The target is a thioredoxin family protein from Bacillaceae.

Target sequence: MEPLLVHSLDELETFLASHETKAIYISQENCSVCHALWPQVHPLFEQASIPLAKVDATQVKEIAGKFLVFTVPTIIVLKGDREEIRESRFIQVAKLAEDLRRLSK

Starting nanobody, numbered sequentially along the chain: QVQLVETGGGLVQPGGSLKLSCAASGSGFSEYNMGWYRQAPGKQRELVATMYRNGESGSEDSVKGRFTISRDNAKNTVYLQMNSLKPEDTAVYYCNAKRGTTPLSNYWGQGTQVTVSS

Modelled complex:
């Protein structure tokens, strides 16, 4: 399943409203760490059947204030309107996988 | 519901210091990421610093090394220690408590004015 590529705040709001449990991957074009990490993270969300949107922080400038984001990559998982998981900077893929398993219970 | 009250703003000379306080009342303080925002005249409100509910913090590059966010759990209060203040730091500073992305999961204080002027 291909992730949703988000280019505007309106697209982001529509995505968030369309799903009970969902995730955003906050990245930017010039972030080589973000691009290297993506193939390790994306399959985890596919396996968990959690919709994932990829958000470019330079195109959706409101993202920093909306989600309290100072660094990329940042992964945020929401259930309803509640932030359940946040990982940024030194994202530990194994910890994220475990947290996703717990969340689906 | 959470209510937030900012204090500690004022007039200070460049190079000076101020410590802002954000006192939270209501339930569930520990569930919120706490943020400081500022809005200068004619500008959009911008995020300055965050104390995440997991105890980690972050700040924008222009204030790194000068501003420090901290929390006093006994008082349900978040602080912003502002050192080496510059005229460009002049703004209304707002405290925010955020648990999600909608207005119902998002609370704002009234703001406190910080003016840095020689």
């Amino acid at each position: 399943m291909e992730p949703l590529l988000v280019h505007s705040l309106d697209e982001l709001e529509t995505f968030l409203a369309s799903h009970e449990t969902k995730a955003i991957y906050i990245s930017q074009e010039n972030c080589s760490v973000c691009h290297a990490l993506w193939p390790q993270v994306h399959p985890l969300f596919e396996q968990a059947s959690i919709p994932l949107a990829k958000v470019d922080a330079t195109q959706v400038k409101e993202i920093a204030g909306k989600f309290l984001v100072f660094t990329v990559p940042t992964i945020i998982v929401l259930k309803g309107d509640r932030e359940e998981i946040r990982e940024s900077r030194f994202i530990q893929v194994a910890k994220l996988a475990e947290d996703l398993r717990r969340l689906s219970k | 519901q959470v209510q937030l009250v900012e204090t500690g703003g004022g007039l200070v000379q460049p190079g000076g210091s101020l410590k802002l306080s954000c006192a939270a009342s209501g339930s569930g303080f520990s569930e919120y990421n706490m943020g400081w925002y500022r809005q200068a005249p004619g500008k959009q409100r911008e995020l300055v610093a965050t104390m995440y509910r997991n105890g980690e913090s972050g700040s924008e590059d222009s204030v790194k090394g000068r501003f420090t966010i901290s929390r006093d759990n006994a008082k349900n209060t978040v602080y912003l220690q502002m050192n080496s203040l510059k005229p460009e730091d002049t703004a209304v500073y707002y405290c925010n408590a955020k648990r999600g992305t909608t207005p119902l999961s998002n609370y704002w204080g009234q703001g406190t004015q910080v003016t840095v002027s020689s």

All structures and binding effects described here were computed, and none was measured.

## Design 1: N33→S and Y52→W

The binder's N33, in CDR1, lay against target L68 and hydrogen-bonded to target E83. Y52, in CDR2, touched target L68 and R86 and hydrogen-bonded to the L68 backbone.

The predicted call on this pair was sharply reduced binding, so the starting design remained the current lead. The variant could not be placed reliably on the target. Serine may have been too short to reach E83, or tryptophan too bulky beside L68.

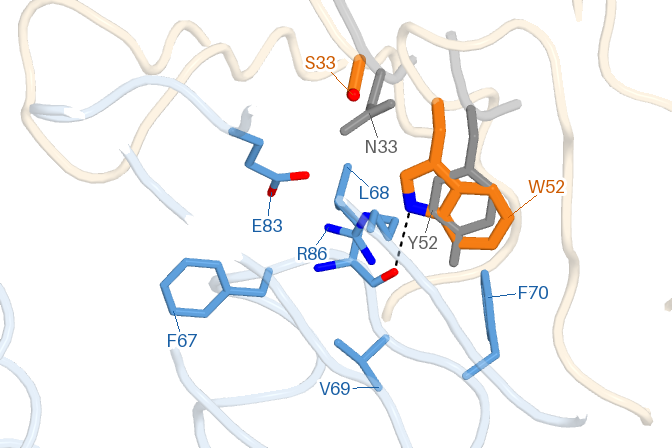
N33→S and Y52→W near target L68, E83 and R86, with old side chains in gray, new ones in orange and target residues in blue. The close-ups each come from a single predicted structure, whose polar contacts are dashed; the description keeps to bonds found in a majority of the models.

## Design 2: N33→H and T50→H

Binder N33 and T50, the latter in CDR2, both rested against L68, a hydrophobic loop residue of the target.

The double histidine variant showed far poorer predicted binding and was dropped. No dependable complex emerged. Placing rigid rings where small side chains had met the same leucine plausibly crowded it.

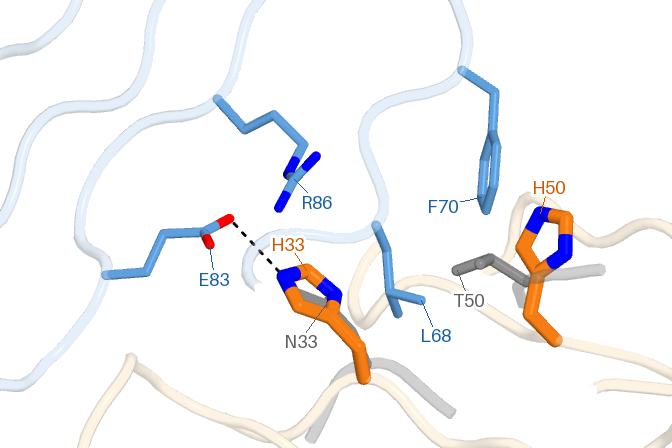
N33→H and T50→H beside target L68, F70, E83 and R86.

## Design 3: N33→D and R99→S

Binder N33 was hydrogen-bonded to target E83. R99, in CDR3, made a backbone-to-backbone hydrogen bond with the same residue and leaned on target R82 despite their shared positive charge.

All told, this variant was expected to bind much more weakly, and it was discarded. Its position on the target was uncertain. Aspartate resembles asparagine in shape but lacks the hydrogen-donating amide, and its charge may have repelled E83.

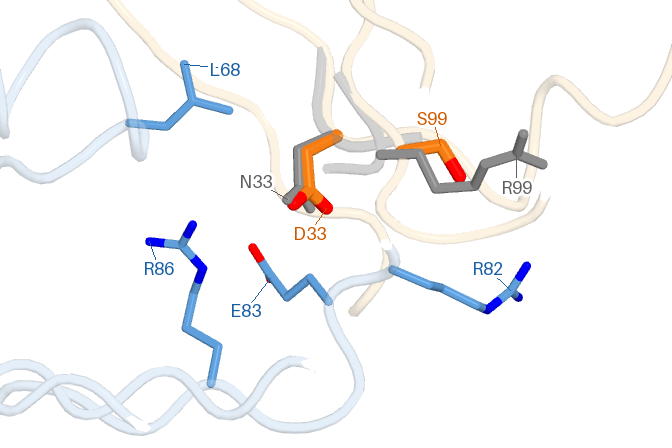
N33→D and R99→S, laid onto the earlier pose, near target L68, R82 and E83.

## Design 4: R53→D and S105→T

The binder's R53, in CDR2, hydrogen-bonded to the backbone of target E83, while S105, in CDR3, hydrogen-bonded to target D81.

Following these replacements, the target was predicted to be bound far worse than by the current lead, which stayed. No trustworthy arrangement was found. Threonine kept a hydroxyl, so the likelier problem was the negative charge brought toward an acidic target strand.

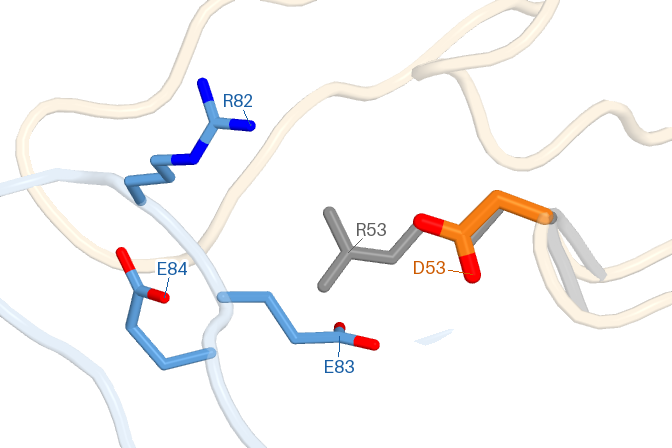
R53→D, laid onto the earlier pose, beside target R82, E83 and E84.

## Design 5: R53→K and K98→R

Both replacements preserved positive charge. Binder R53 reached the target's E83 backbone, and K98, in CDR3, lay against target K66 and L68.

The call here was reduced binding in the model, and neither replacement was kept. K53 retained the bond to E83, while R98 kept the lysine's contacts and added hydrogen bonds to the backbone of target G65 and K66. These contacts did not explain the decline.

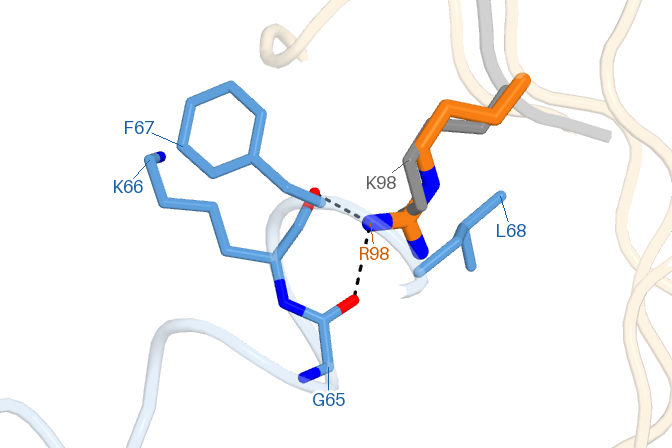
K98→R beside target G65, K66, F67 and L68.

## Design 6: Y52→D and S105→N

Binder Y52 spanned target L68 and R86 and hydrogen-bonded to the L68 backbone. S105 hydrogen-bonded to target D81.

This variant showed far better predicted binding and became the current lead, carrying both replacements forward. D52 touched only R86, and N105 just grazed D81 and R82. Elsewhere, binder N33 gained a hydrogen bond to target R86, N54 bonded to the R86 backbone, and framework L47 met target A64. Backbone hydrogen bonds from binder R99 to E83, and from T101 and T102 to D81, were lost.

A small, negative side chain may have suited the positive R86 and let its neighbors move closer, though the two replacements could not be credited separately.

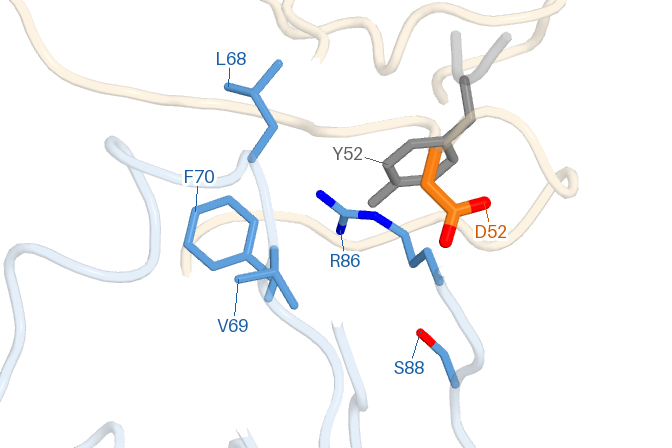
Y52→D near target L68, F70, R86 and S88.

## Design 7: D52→Y and R99→M

This design restored tyrosine where binder D52 touched target R86. It also replaced R99, which now lay along target R82 and E83 and hydrogen-bonded to the E83 backbone.

All told, the variant was modelled to bind much more weakly and was set aside. Y52 regained its bond to the L68 backbone, and M99 touched D81 instead. The binder lost the N33 bond to R86, the Y37 contact with L68 and the L47 contact with A64. Binder R53 also moved close to target R82, so removing one pairing of like charges may simply have introduced another.

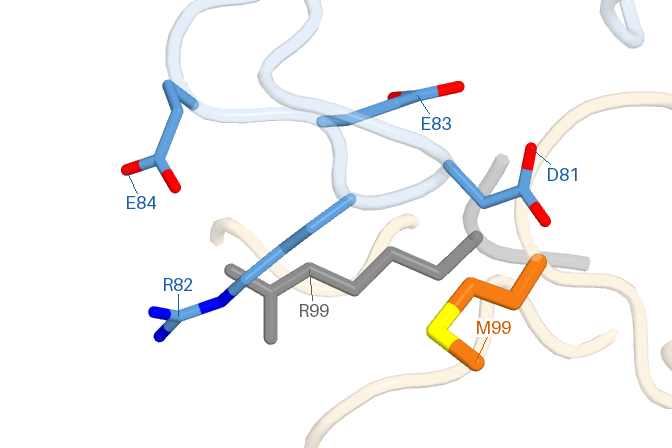
R99→M near target D81, R82, E83 and E84.

## Design 8: T50→D and G100→F

Binder T50 sat against the target's L68 and F70. G100, in CDR3, only brushed target K66, L78 and D81 through E83.

With these replacements, the target was expected to be bound far worse than by the current lead, and both were rejected. The model settled on no reliable complex. A charge against hydrophobic residues is costly, and phenylalanine may have needed room that glycine's position did not offer.

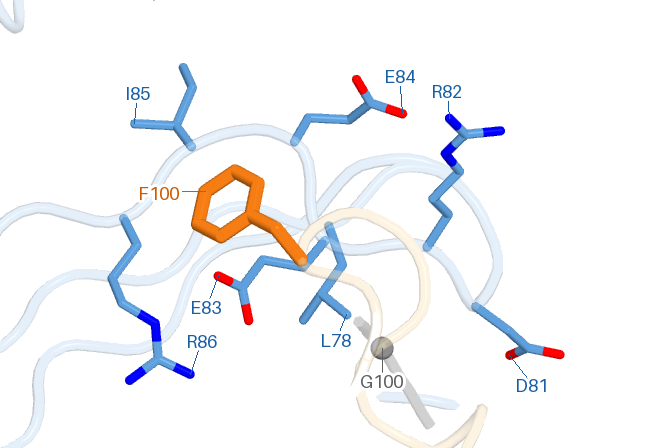
G100→F, laid onto the earlier pose, near target L78 and D81 through R86.

## Design 9: N33→R and T102→R

Binder N33 now touched target L68 and hydrogen-bonded to both E83 and R86. T102, in CDR3, rested on target D81.

The predicted verdict was greatly reduced binding, leaving the current lead unchanged. There was no credible pose to inspect. Although both arginines had acidic residues nearby, R33 would probably have crowded and repelled R86. A neutral amide can serve oppositely charged partners in a way arginine cannot.

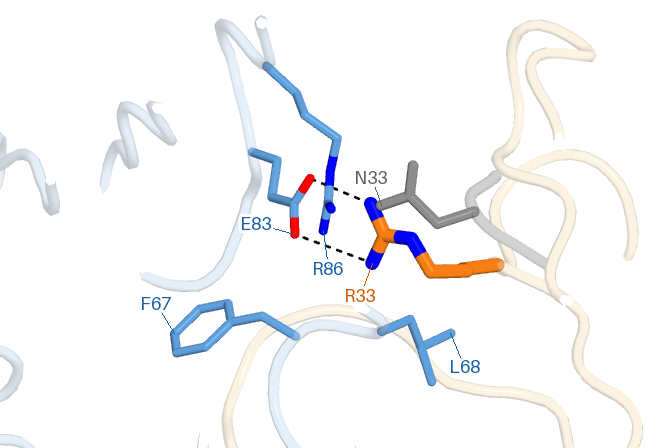
N33→R among target F67, L68, E83 and R86.

## Design 10: D52→Y and T101→A

Binder D52 touched target R86. T101, in CDR3, lay against target F67 and held D81 through both side-chain and backbone hydrogen bonds.

The variant showed much poorer computed binding and was not kept. A101 touched K66 and F67 and bonded to K66 through its backbone, but no longer held D81. Y52 again bonded to the L68 backbone, and the same N33, Y37 and L47 contacts vanished as in design 7. That repetition suggested that tyrosine at 52 shifted the binder unfavorably, although the alanine may also have contributed.

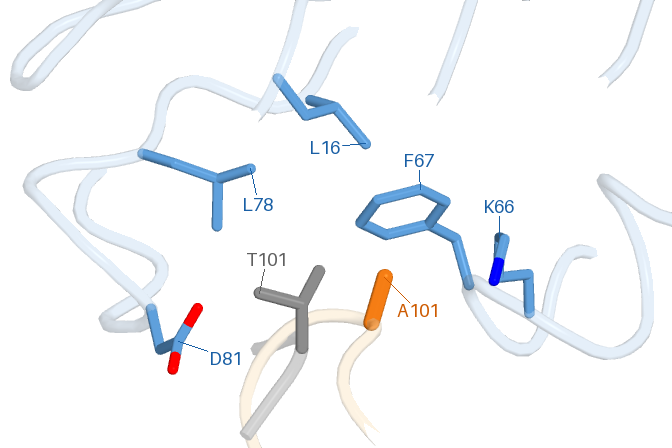
T101→A near target K66, F67, L78 and D81.

## Design 11: R99→E and G100→H

Binder R99 lay close to the like-charged target R82 and bonded to the E83 backbone. Neighboring G100 skimmed the same stretch.

Taken together, the replacements were predicted to weaken binding greatly and were abandoned. The binder's placement was unresolved. Glutamate might have complemented R82, but that residue is flanked by the acidic D81 and E83. Histidine could also have disturbed a loop shape that relied on glycine.

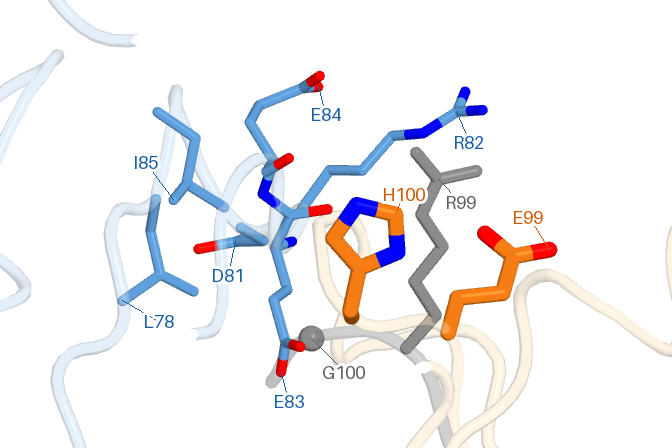
R99→E and G100→H, laid onto the earlier pose, along target D81 through I85.

## Design 12: T50→D and G100→E

Acidic residues replaced binder T50, which touched target L68 and F70, and G100, which lightly met the stretch from target D81 to E83.

After this change, the target was predicted to be bound far worse than by the current lead, so the design was dropped. No convincing complex formed in the model. Both charges seemed poorly placed, one facing a hydrophobic patch and the other facing acidic residues.

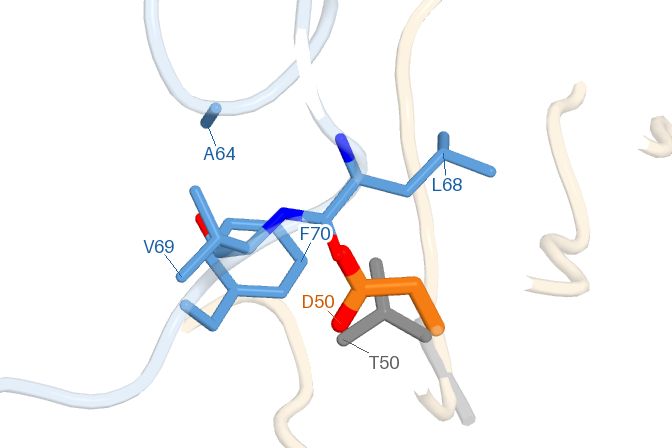
T50→D, laid onto the earlier pose, near target A64, L68, V69 and F70.

## Design 13: E56→N and G58→T

In the binder's CDR2, E56 touched target S88 and formed a salt bridge with R89. G58 made only glancing contact with target F70.

The computed call was strongly reduced binding, and the current lead stood. The variant had no well-defined pose. Neutral asparagine could not preserve the salt bridge, and branched threonine may have fitted poorly beside F70.

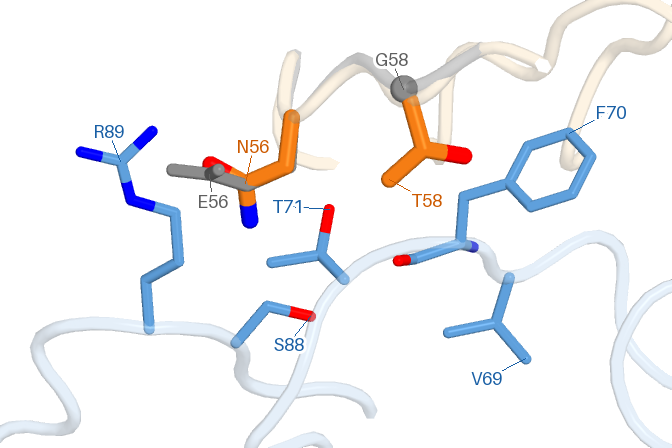
E56→N and G58→T, laid onto the earlier pose, near target F70, S88 and R89.

## Design 14: D52→V and E56→K

Binder D52 and E56 each faced a target arginine, R86 and R89 respectively.

This variant showed far poorer modelled binding and was discarded. It could not be positioned with confidence. Removing one negative charge and reversing the other probably spoiled the match between CDR2 and this positive patch.

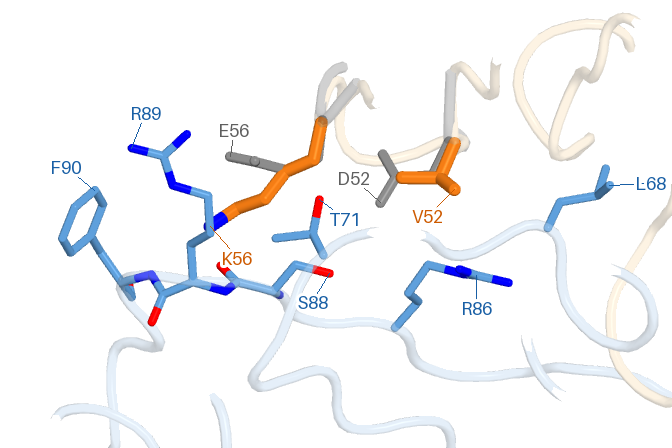
D52→V and E56→K, laid onto the earlier pose, near target R86, S88 and R89.

## Design 15: N33→K and G100→W

Binder N33 bridged target E83 and R86 beside L68, while G100 lay just within reach of target L78 and E83.

All told, the variant was expected to bind far more weakly, and neither replacement survived. Its binding geometry remained uncertain. Lysine may have repelled R86, and the step from glycine to the largest side chain risked a collision with the target.

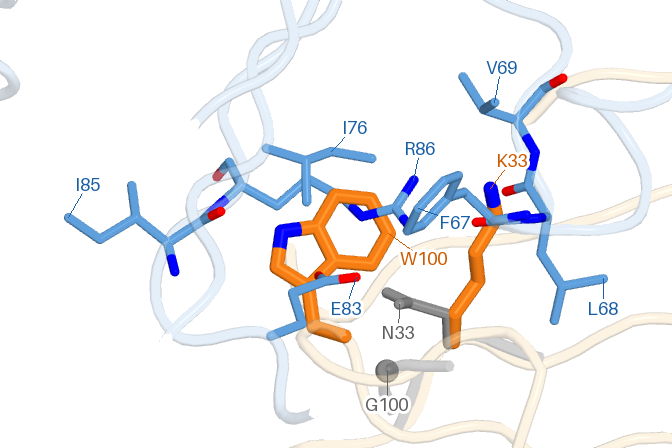
N33→K and G100→W, laid onto the earlier pose, near target F67, L68, E83 and R86.

## Design 16: N33→K and G58→S

Lysine again replaced binder N33, the partner of target E83 and R86. This time it came with a small change at G58, which brushed target F70.

Following these replacements, predicted binding was far worse than the current lead's, and they were rejected. Again no reliable pose appeared. Every design that replaced N33 had fared badly, which suggested a need for its compact amide, although it was never changed alone.

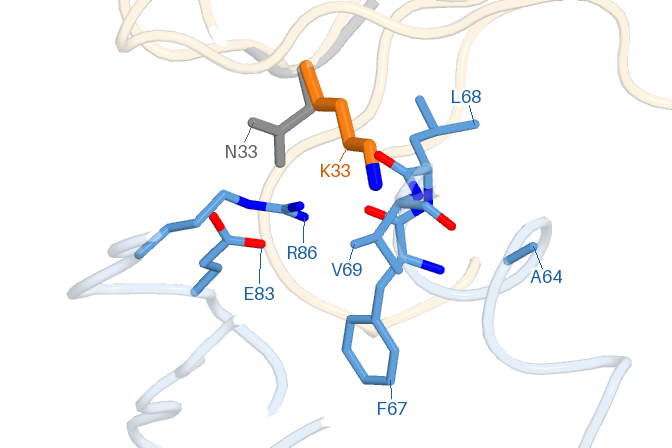
N33→K, laid onto the earlier pose, near target L68, E83 and R86.

## Design 17: G58→Y and R99→D

Binder G58 sat at the edge of target F70, and R99 ran alongside target R82 and E83.

The predicted call was a large drop in binding, so the current lead was retained. The binder adopted a different pose, with Y58 against target S32 and H35 and the D99 backbone hydrogen-bonded to target Q28. The replacements had presumably made the original fit less favorable.

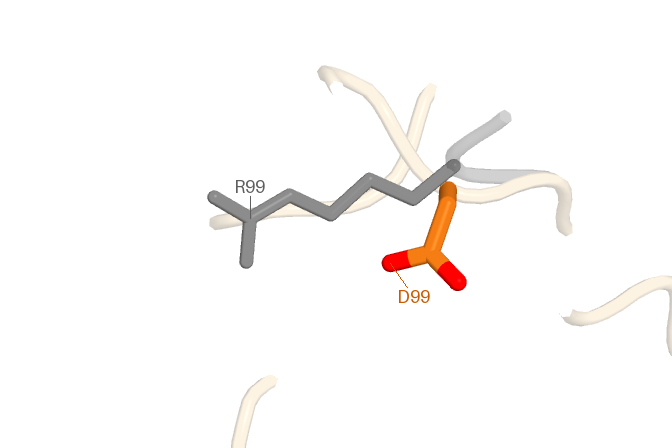
R99→D, with the old binder laid onto the new pose and no target residue close enough to draw.

## Design 18: N105→Y and N106→Q

In the binder's CDR3, N105 only grazed target D81 and R82, and N106 had no consistent target contact.

The variant showed better predicted binding and became the current lead with both replacements. Y105 settled against D81 and R82, while Q106 still had no steady partner. Binder R99 recovered its backbone-to-backbone bond with E83, and T101 lost its side-chain bond to D81. The tyrosine ring probably helped by covering surface that asparagine hardly reached, but an indirect effect of Q106 could not be excluded.

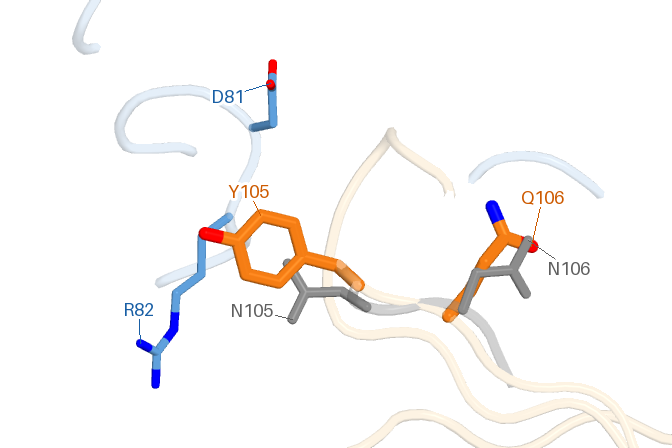
N105→Y and N106→Q beside target D81 and R82.

## Design 19: G100→Y and T102→K

Binder G100 lightly touched target D81, R82 and E83, and T102 rested against D81.

All told, this variant was predicted to bind more weakly and was not adopted. Y100 reached target F67, L78 and D81, but K102 hardly met D81. Binder R53 gained contact with E83 while losing its bond to the E84 backbone. The bonds from binder N33 to R86 and from Y37 to the G65 backbone also disappeared. Making room for the ring may have loosened the rest of the interface.

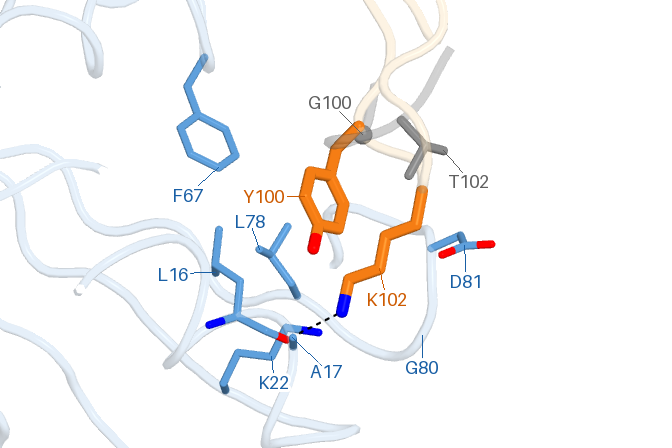
G100→Y and T102→K near target F67, L78, G80 and D81.

## What the predictions favor

The best design overall was design 18, with far better predicted binding than the start and a confidently modelled interface. It differed from the start by Y52→D, S105→Y and N106→Q.

Final sequence: QVQLVETGGGLVQPGGSLKLSCAASGSGFSEYNMGWYRQAPGKQRELVATMDRNGESGSEDSVKGRFTISRDNAKNTVYLQMNSLKPEDTAVYYCNAKRGTTPLYQYWGQGTQVTVSS

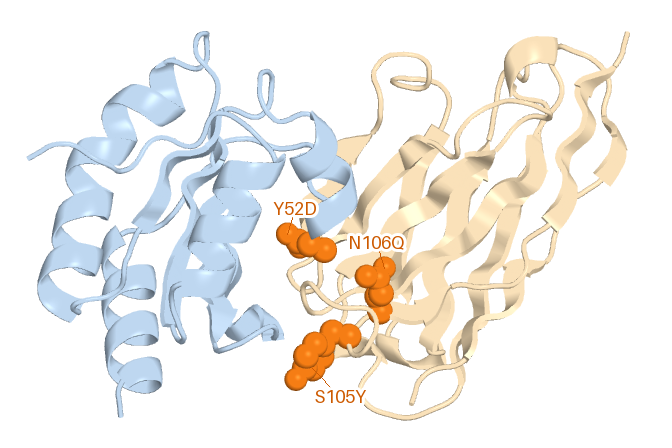
The whole final complex, with the target in pale blue, the binder in pale orange and side chains that differ from the start as orange spheres.

Because replacements always came in pairs, preferences at single positions are inferences. The predictions favor covering the target's hydrophobic L68 and F70 with uncharged surface from binder Y37, L47 and T50, with Y37 and K98 also bonding to the target's G65 backbone. Binder position 33 appears to need a compact, neutral amide that can bond to both E83 and R86.

The target's arginines are best met by acidic binder residues: D52 beside R86, E56 paired with R89, and E31 paired with R82. Along target D81 through E84, the predictions favor backbone hydrogen bonds involving binder R53, R99 and T101, a threonine at 102, and an aromatic side chain at 105 lying against D81 and R82.

They disfavor a charge or ring at binder position 50, a large aromatic at 52, and giving up the glycines at 58 and 100. They also caution against replacing R99 merely because it lies near a like charge, or adding contacts in one place at the expense of the hydrogen bonds around target R86.